A protein surface built largely from loops poses an awkward chemical problem: a binder has to cover exposed aromatic rings, satisfy backbone groups that would otherwise bond to water, and accommodate nearby charges, all at once. The surface in this case belonged to an archaeal flavodoxin-like domain-containing protein, and the binder was a helical miniprotein of 68 residues.

Target sequence: MRHRMRRRFPGGRRRSGRFGRGLRRSLQGEETLTKGIVIFDSKYGNTERVAQALASGLKGEGLEVECVRCDRVPMDRLKEYDFLAIGGPTQYGTISKPLEEFLRRVSPADVRGKKAFAFDTRYADERAGSAAKDIQRRLEPLGLGIVRPHASAIVLGGEGPLEEGAEEAFKRIGADLAKRLR

Starting binder sequence: SPELRELLRLLEDVAEAARRGEPLKAVFRAFRHLAENPELSYLREFAKRFMRANGVDVEEIERHQHAQ

The two are predicted to dock like this:
């Protein structure tokens, strides 16, 4: 009953003993080595909410994570992140122009060997395309390793809303990503 | 202009794809080309009329292709 509460996550000293036992053992002395950034483009906020849900899931598993619109990414500090999640709306069946321009500015030297994940918002009709497929293809030449296959959140219309449960699903994807990064 | 020639080619692709019952990707390519080449904007209404003449529900596609 209160046993679960006795294991309260604020129990500090346990961060080293409990927190990411594989992470701690594999990365000796590195309590918060994994720093993530979730980078997004969004027109009406639907993709932004998906990005925020993803970031929440990552944070819930102990990653230090920033969630930043692609035009506000501190490009000179990109090399400081160990993990990049990159996502945007599907527009005309493919990657949005702001996100495409962002990816062109990324230097392989800043991201080579790091981990990544691609995502999008899109319509349910598979023939409508998926920006996440295009995004994922663009990450590999940069030397990024894809942690898991890209994922989509479905929008019911151009201004939304998101399909019911989309944010919860992406929070769970964020948690899954964090566990894979350990 | 090469951009005009490409638009015309993309519209022919729409007509062919519409005959197959699968116009969506071809329409997306044509609309993206128009969006990327503002000097062709005077042809947007012509392109939409062409698509409608080929059975495309342009208004439905246009409402949903660039949001989120």
């Amino acid at each position: 009953m209160r046993h679960r509460m006795r294991r309260r996550f604020p129990g500090g000293r346990r961060r080293s003993g409990r927190f990411g036992r594989g992470l701690r053992r594999s990365l000796q002395g590195e309590e918060t080595l994994t720093k993530g950034i979730v980078i997004f483009d969004s027109k009406y906020g639907n993709t932004e909410r998906v990005a925020q849900a993803l970031a929440s899931g990552l944070k819930g598993e102990g990653l230090e994570v920033e969630c930043v619109r692609c035009d506000r990414v501190p490009m000179d500090r990109l090399k400081e992140y160990d993990f990049l999640a990159i996502g945007g709306p599907t527009q005309y069946g493919t990657i949005s122009k702001p996100l495409e321009e962002f990816l062109r500015r990324v230097s392989p030297a800043d991201v080579r060997g790091k981990k990544a994940f691609a995502f999008d918002t899109r319509y349910a009709d598979e023939r409508a395309g998926s920006a996440a497929k295009d995004i994922q293809r663009r990450l590999e030449p940069l030397g990024l390793g894809i942690v898991r296959p890209h994922a989509s959140a479905i929008v019911l219309g151009g201004e939304g809303p998101l399909e019911e449960g989309a944010e919860e699903a992406f929070k769970r994807i964020g948690a899954d990503l964090a566990k894979r990064l350990r | 202009s090469p951009e005009l020639r490409e638009l015309l080619r993309l519209l022919e692709d729409v007509a062919e794809a519409a005959r197959r019952g699968e116009p969506l990707k071809a329409v997306f390519r044509a609309f993206r080309h128009l969006a990327e080449n503002p000097e062709l904007s005077y042809l947007r209404e012509f392109a939409k009329r062409f698509m409608r003449a080929n059975g495309v529900d342009v208004e439905e596609i246009e409402r949903h292709q660039h949001a989120q």

Nothing was measured in the lab, so every structure and every outcome here was computed.

At the start, the binder's second helix laid F28, F31, R32 and A35 against target Y92, while binder L24 met target R127. On the binder's fourth helix, H64 rested on target Y123 and Q65 on target Y92, and the terminal Q68 reached into the loops around target S42, T90 and G158. Each trial mutated the incumbent, the best design so far, and was judged against it. Mutations always refer to binder residues.

In trial 1, the F28Y+H64Q form of the binder was predicted to grip the target less tightly. Binder F28 had fitted against target Y92, G93 and A128, and binder H64 had leaned on target Y123 and hydrogen-bonded to it through the backbone. The mutant could not be placed reliably, leaving no new contacts to read. An added hydroxyl or a lost ring could each have disturbed a nonpolar contact, but their effects could not be separated.

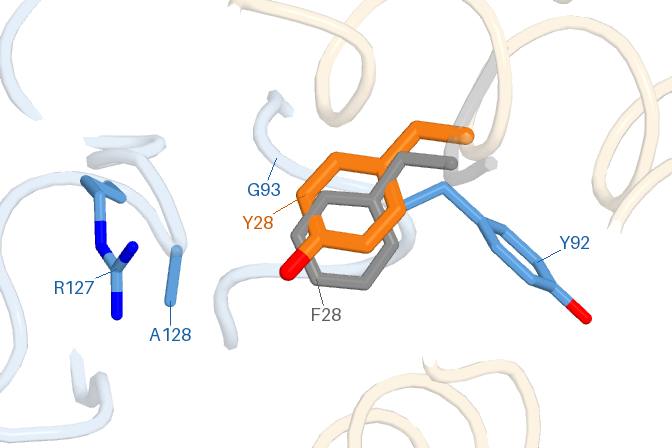
F28Y beside target Y92, G93, R127 and A128, with the old side chain gray, the new one orange and target residues blue. The close-ups each come from a single predicted structure, whose polar contacts are dashed; the text goes by what most predictions agree on, which may be fewer bonds.

In trial 2, predicted binding after G21Q+A67L was about the same. Binder position 21, in a loop, made no lasting target contact in either form. In the tail, binder A67 had only brushed the target loops, whereas leucine settled against target Y123. Binder E60 gained a salt bridge to target R127, and binder Q68 lost a backbone hydrogen bond to target S42. Gains and losses may have cancelled, and the starting design stayed.

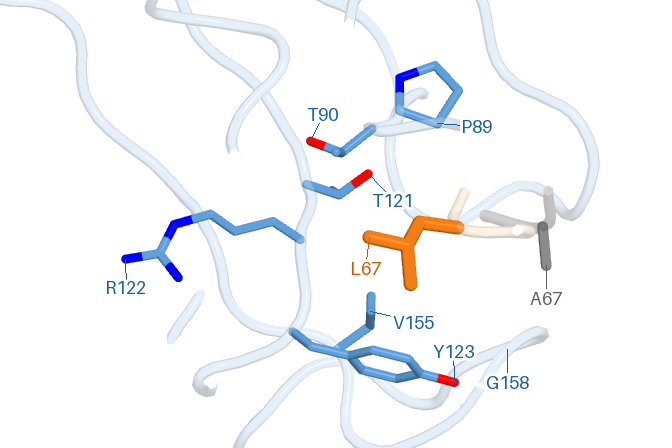
A67L among target P89, T90, T121, R122, Y123, V155 and G158.

Under R32W, in trial 3, predicted affinity for the target went down. Binder R32 had lain against target Y92 and T94, hydrogen-bonded to the backbone of target I95 and formed a salt bridge with target E100. With tryptophan, no trustworthy bound arrangement emerged. An indole offers plenty of surface, but probably could not replace a flexible chain ending in a positive charge.

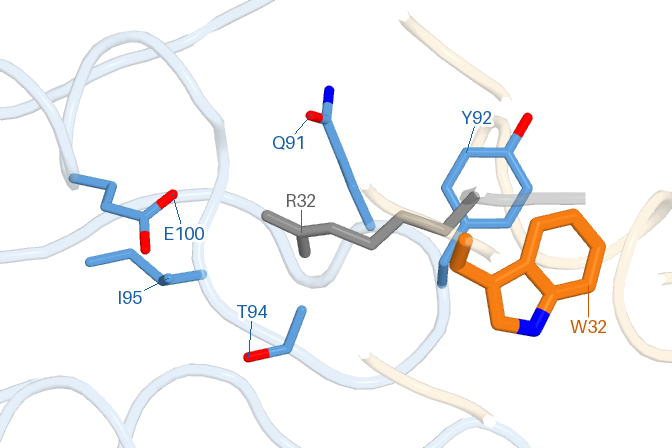
R32W near target Q91, Y92, T94, I95 and E100.

The thing to know about E36D+Q65K, trial 4, was that it strengthened the modelled interaction. Binder E36, on the second helix, had no regular partner, but the shorter aspartate formed a salt bridge with target K97. Binder K65 kept glutamine's contact with target Y92 and added a backbone-to-backbone hydrogen bond to it. The tail shifted too: binder H66 met target Q91, and the backbone of binder A67 bonded to target T90 and T121, while binder Q68 let go of target S42, T90 and T121. Neither mutation could claim sole credit, and both entered the incumbent.

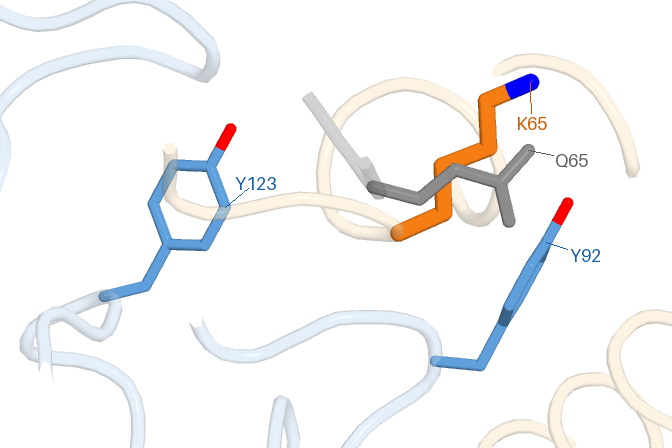
Q65K beside target Y92 and Y123.

In trial 5, H64L was likely a large improvement, by prediction. Histidine had contacted only target Y123, whereas leucine touched both Y123 and A128, and binder E60 paired with target R127. That salt bridge had also appeared in trial 2 without a net benefit, so the likelier explanation was a nonpolar side chain fitting well between a ring and a methyl group. L64 was carried forward.

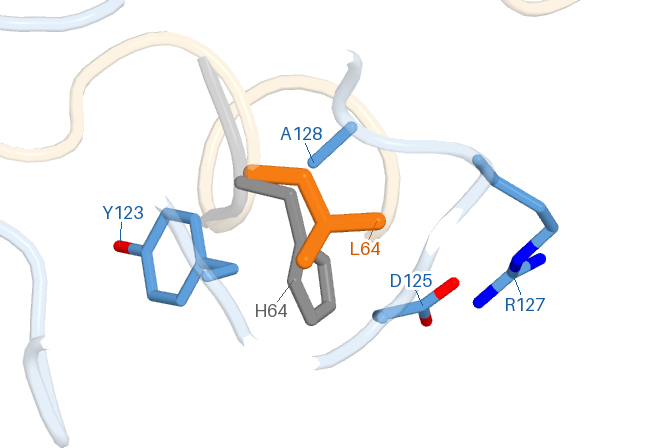
H64L near target Y123, D125, R127 and A128.

For F31M+H66T, trial 6, the computed binding call was essentially unchanged. Methionine took over binder F31's contact with target Y92. In the tail, threonine lost histidine's contact with Y92 but kept its contact with target Q91 and its backbone bond to target Y123, while binder L64 also reached target D125. Neither binder ring seemed indispensable, but the incumbent stood.

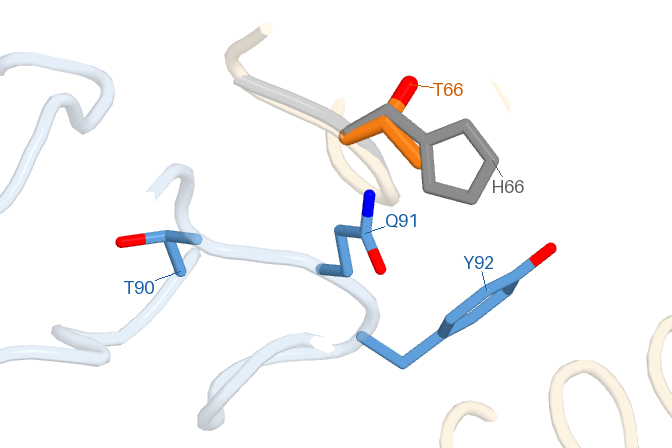
H66T beside target T90, Q91 and Y92.

In trial 7, the L8V form was predicted to hold the target about as tightly. Binder position 8 lay on the first helix, and neither leucine nor valine engaged the target consistently. Trimming it offered the interface nothing, and L8 stayed.

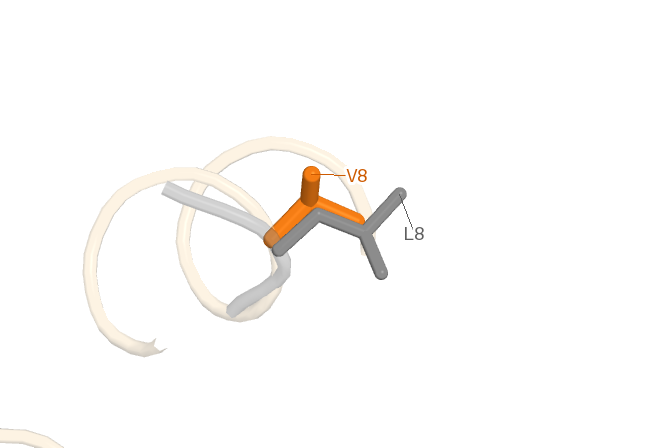
L8V, with no target residue close enough to be drawn.

In trial 8, predicted binding after D36K+L64V was much weaker. The charge reversal at binder position 36 traded a salt bridge with target K97 for one with target E100, already the partner of binder R32. Valine kept target Y123 but lost A128, presumably being too short, and the bridge from binder E60 to target R127 disappeared. Binder R32 no longer sat near the like charge of target K97, but that relief did not rescue the pair.

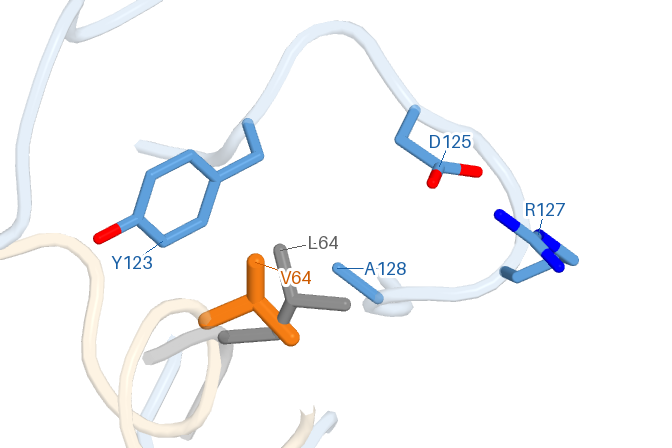
L64V near target Y123, D125, R127 and A128.

Under F28L+K65R, in trial 9, computed affinity fell sharply. Binder L28 still touched target Y92 and A128 but lost G93, where a flat ring could lie close to the backbone. Arginine made the same contacts with target Y92 as lysine had, and binder E60 lost its salt bridge. The missing ring was a plausible cause, though arginine's broader tip could also have contributed.

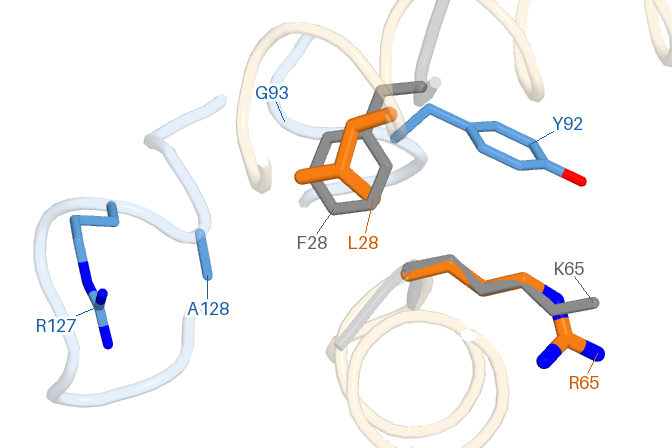
F28L and K65R with target Y92, G93, R127 and A128.

In trial 10, K65H greatly weakened the modelled interaction. Histidine preserved both the side-chain contact and the backbone bond with target Y92, but its neighbours moved. Binder L64 slid off target Y123 toward D125 and R127, and binder H66 lost its side-chain contacts with target Q91 and Y92. A rigid ring at position 65 apparently displaced the residues on either side.

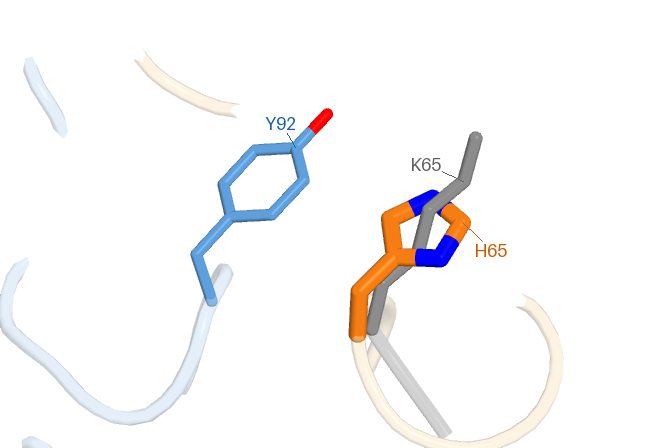
K65H beside target Y92.

In trial 11, R32V+H66L was predicted to be a major setback. Valine still touched target Y92 but gave up arginine's bond to the backbone of target I95 and its salt bridge with target E100. Binder L66 reproduced histidine's contacts with target Q91, Y92 and Y123. Suspicion therefore fell on position 32, as trial 3 would suggest, although this pair could not prove it.

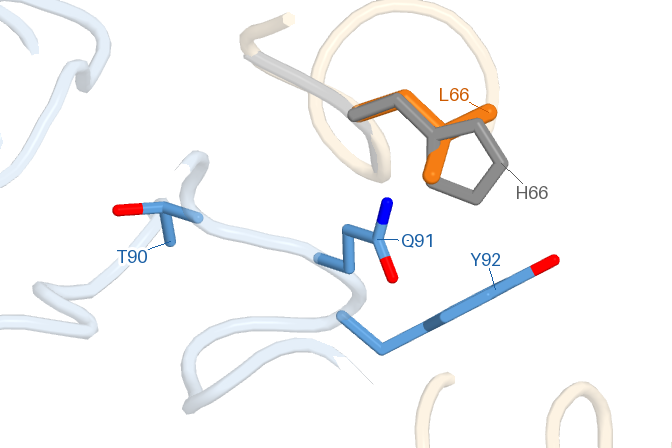
H66L beside target T90, Q91 and Y92.

For R63F+L64F, trial 12, the computed call was far weaker binding. On the fourth helix, binder F63 kept arginine's backbone bond to target Y123 and added a side-chain contact with it. Binder F64 retained target Y123 and A128 and also reached D125. These extra contacts did not explain the loss, though two adjacent rings may have fitted poorly.

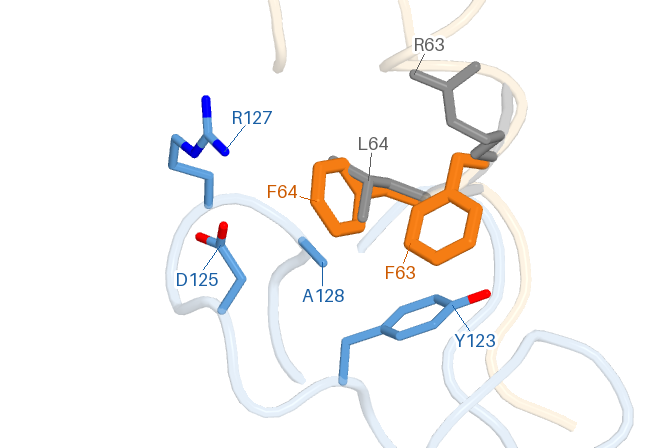
L64F and R63F with target Y123, D125, R127 and A128.

In trial 13, the L64Q+H66F form was expected to grip the target far less tightly. Glutamine only grazed target Y123, D125 and A128, where leucine had sat firmly on Y123 and A128, and binder E60 again lost target R127. Binder F66 kept histidine's contacts. The visible damage thus centred on position 64, where a polar amide seemed a poor substitute for hydrocarbon.

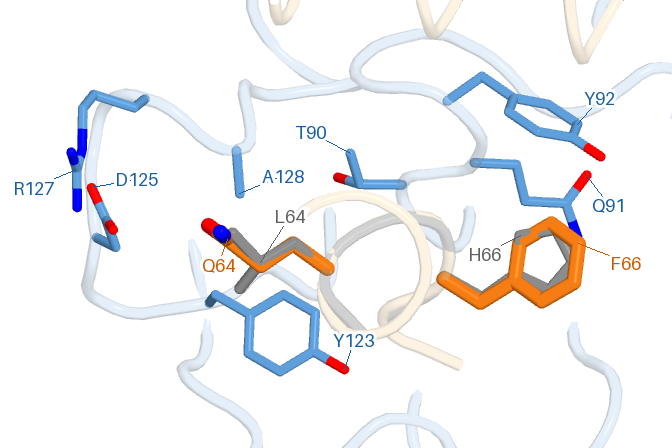
H66F and L64Q with target T90, Q91, Y92, Y123, D125, R127 and A128.

In trial 14, predicted binding after K65M+Q68G was stronger. Methionine, unbranched like lysine but uncharged, kept both interactions with target Y92. Glycine shed glutamine's contacts with target K43, Y44, N46, P89 and Q91, retaining only the backbone bond to target G158. Binder H66 gained a hydrogen bond to target Q91, and binder R32 was no longer close to target K97. Removing a charge beside an aromatic ring may have helped, as may freeing the chain's end. Both mutations joined the incumbent.

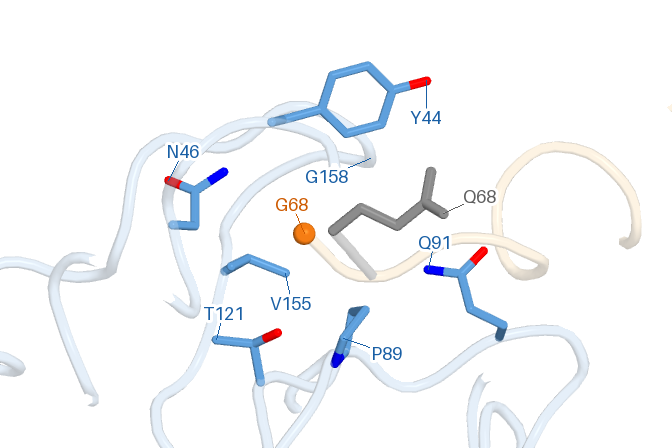
Q68G among target Y44, N46, P89, Q91, T121, V155 and G158.

Under F31V+A67L, in trial 15, predicted affinity dropped steeply. Valine still touched target Y92, but binder A35 lost it. Alanine 67 of the binder had made backbone bonds to target T90 and T121, whereas leucine lay against target T90, R122 and V155 and bonded through its backbone to Q91. Binder L64 left target Y123, and binder H66 lost its hydrogen bond to Q91. A67L had been tolerated in trial 2, before the tail settled into these bonds, so either the new context or valine could have been responsible.

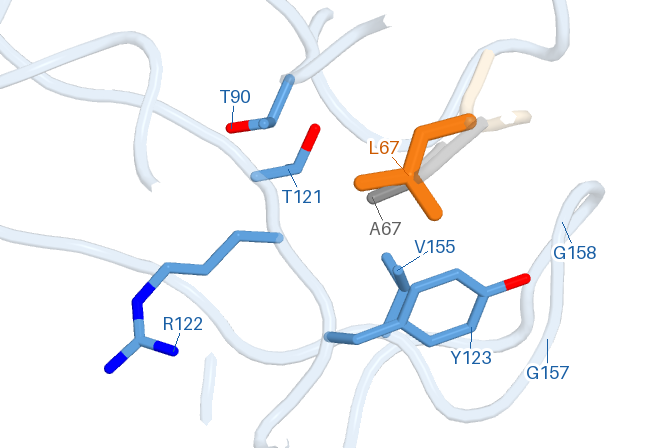
A67L among target T90, T121, R122, Y123, V155, G157 and G158.

In trial 16, A35I+L64S severely weakened the modelled interaction. Isoleucine kept alanine's contact with target Y92, but binder R32 lost its own, perhaps through crowding. Serine lost target A128 and scarcely reached Y123, and binder E60's salt bridge broke. A small polar residue probably left leucine's place unfilled, though the two mutations shared the outcome.

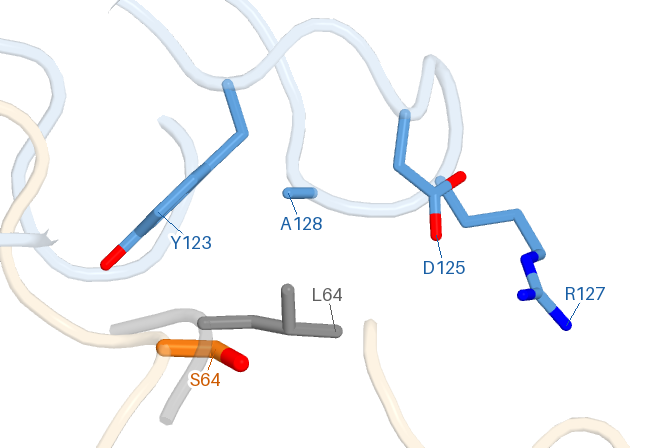
L64S near target Y123, D125, R127 and A128.

In trial 17, F31I was likely a setback, according to the prediction. Isoleucine maintained contact with target Y92, but binder A35 lost it, just as with F31V. Since methionine had been tolerated, the trouble was probably less the missing ring than branching next to the backbone, which can alter how a helix lies against its partner.

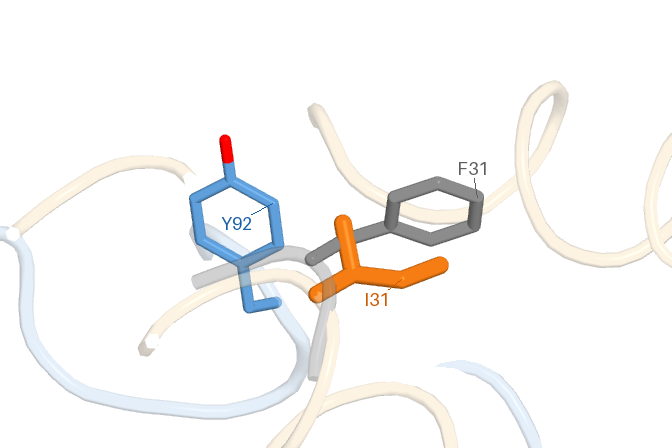
F31I beside target Y92.

For F28L+G68R, trial 18, the computed call was much weaker binding. Binder L28 held target Y92 but lost G93 and A128. Arginine kept glycine's backbone bond to target G158 and touched target K43 and Y44, bringing its positive charge close to that of K43. Binder L64 also slipped from target Y123 to R127. Both thinner packing and repulsion were plausible causes.

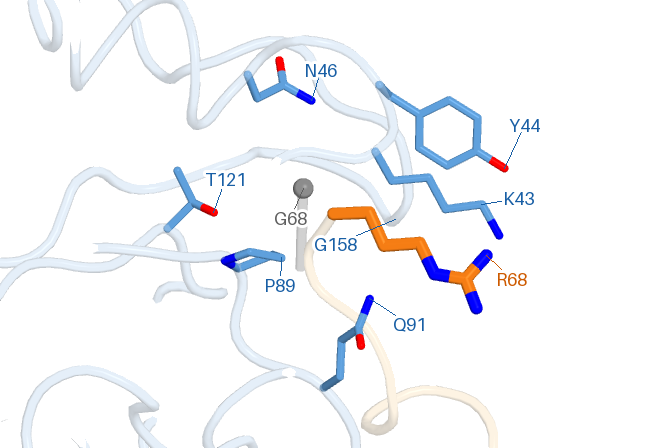
G68R among target K43, Y44, N46, P89, Q91, T121 and G158.

The best design overall was the incumbent from trial 14, which differed from the start by E36D+H64L+Q65M+Q68G. It was predicted to bind far better than the starting design, with a confidently modelled interface.

Final binder sequence: SPELRELLRLLEDVAEAARRGEPLKAVFRAFRHLADNPELSYLREFAKRFMRANGVDVEEIERLMHAG

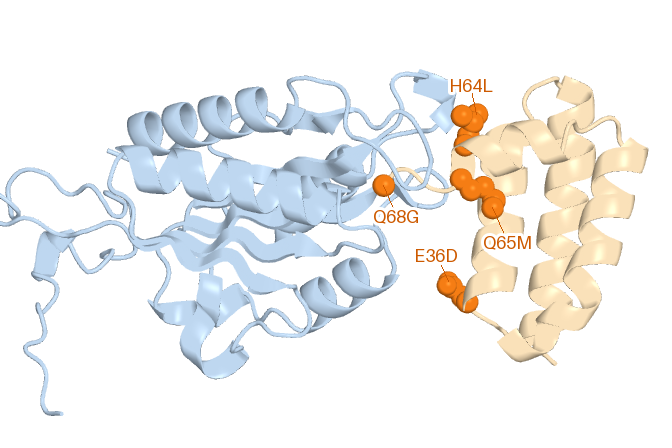
The whole final complex, with the target pale blue, the binder pale orange and side chains that differ from the start shown as orange spheres.

The predictions favored a binder that surrounded target Y92 and covered target Y123 and A128. The clearest preference was for leucine at binder position 64, since shorter, polar and aromatic replacements all lost, although always alongside another mutation. Around Y92, the favored binder residues were phenylalanine at 28, phenylalanine or methionine at 31, a small alanine at 35 and a slender, flexible chain such as methionine at 65. At the edges, the favored design paired binder R32 with target E100 and the backbone of I95, binder D36 with target K97, and binder E60 with target R127. Its tail bound largely through backbone hydrogen bonds, with some latitude at 66 and small residues at 67 and 68.

The predictions argued against isoleucine or valine at binder position 31, histidine at 65 and the loss of arginine at 32. Less certainly, they disfavored leucine at 28 and a positive side chain beside target K43. Throughout, they favored side chains that fitted without displacing their neighbours over those that simply added contacts.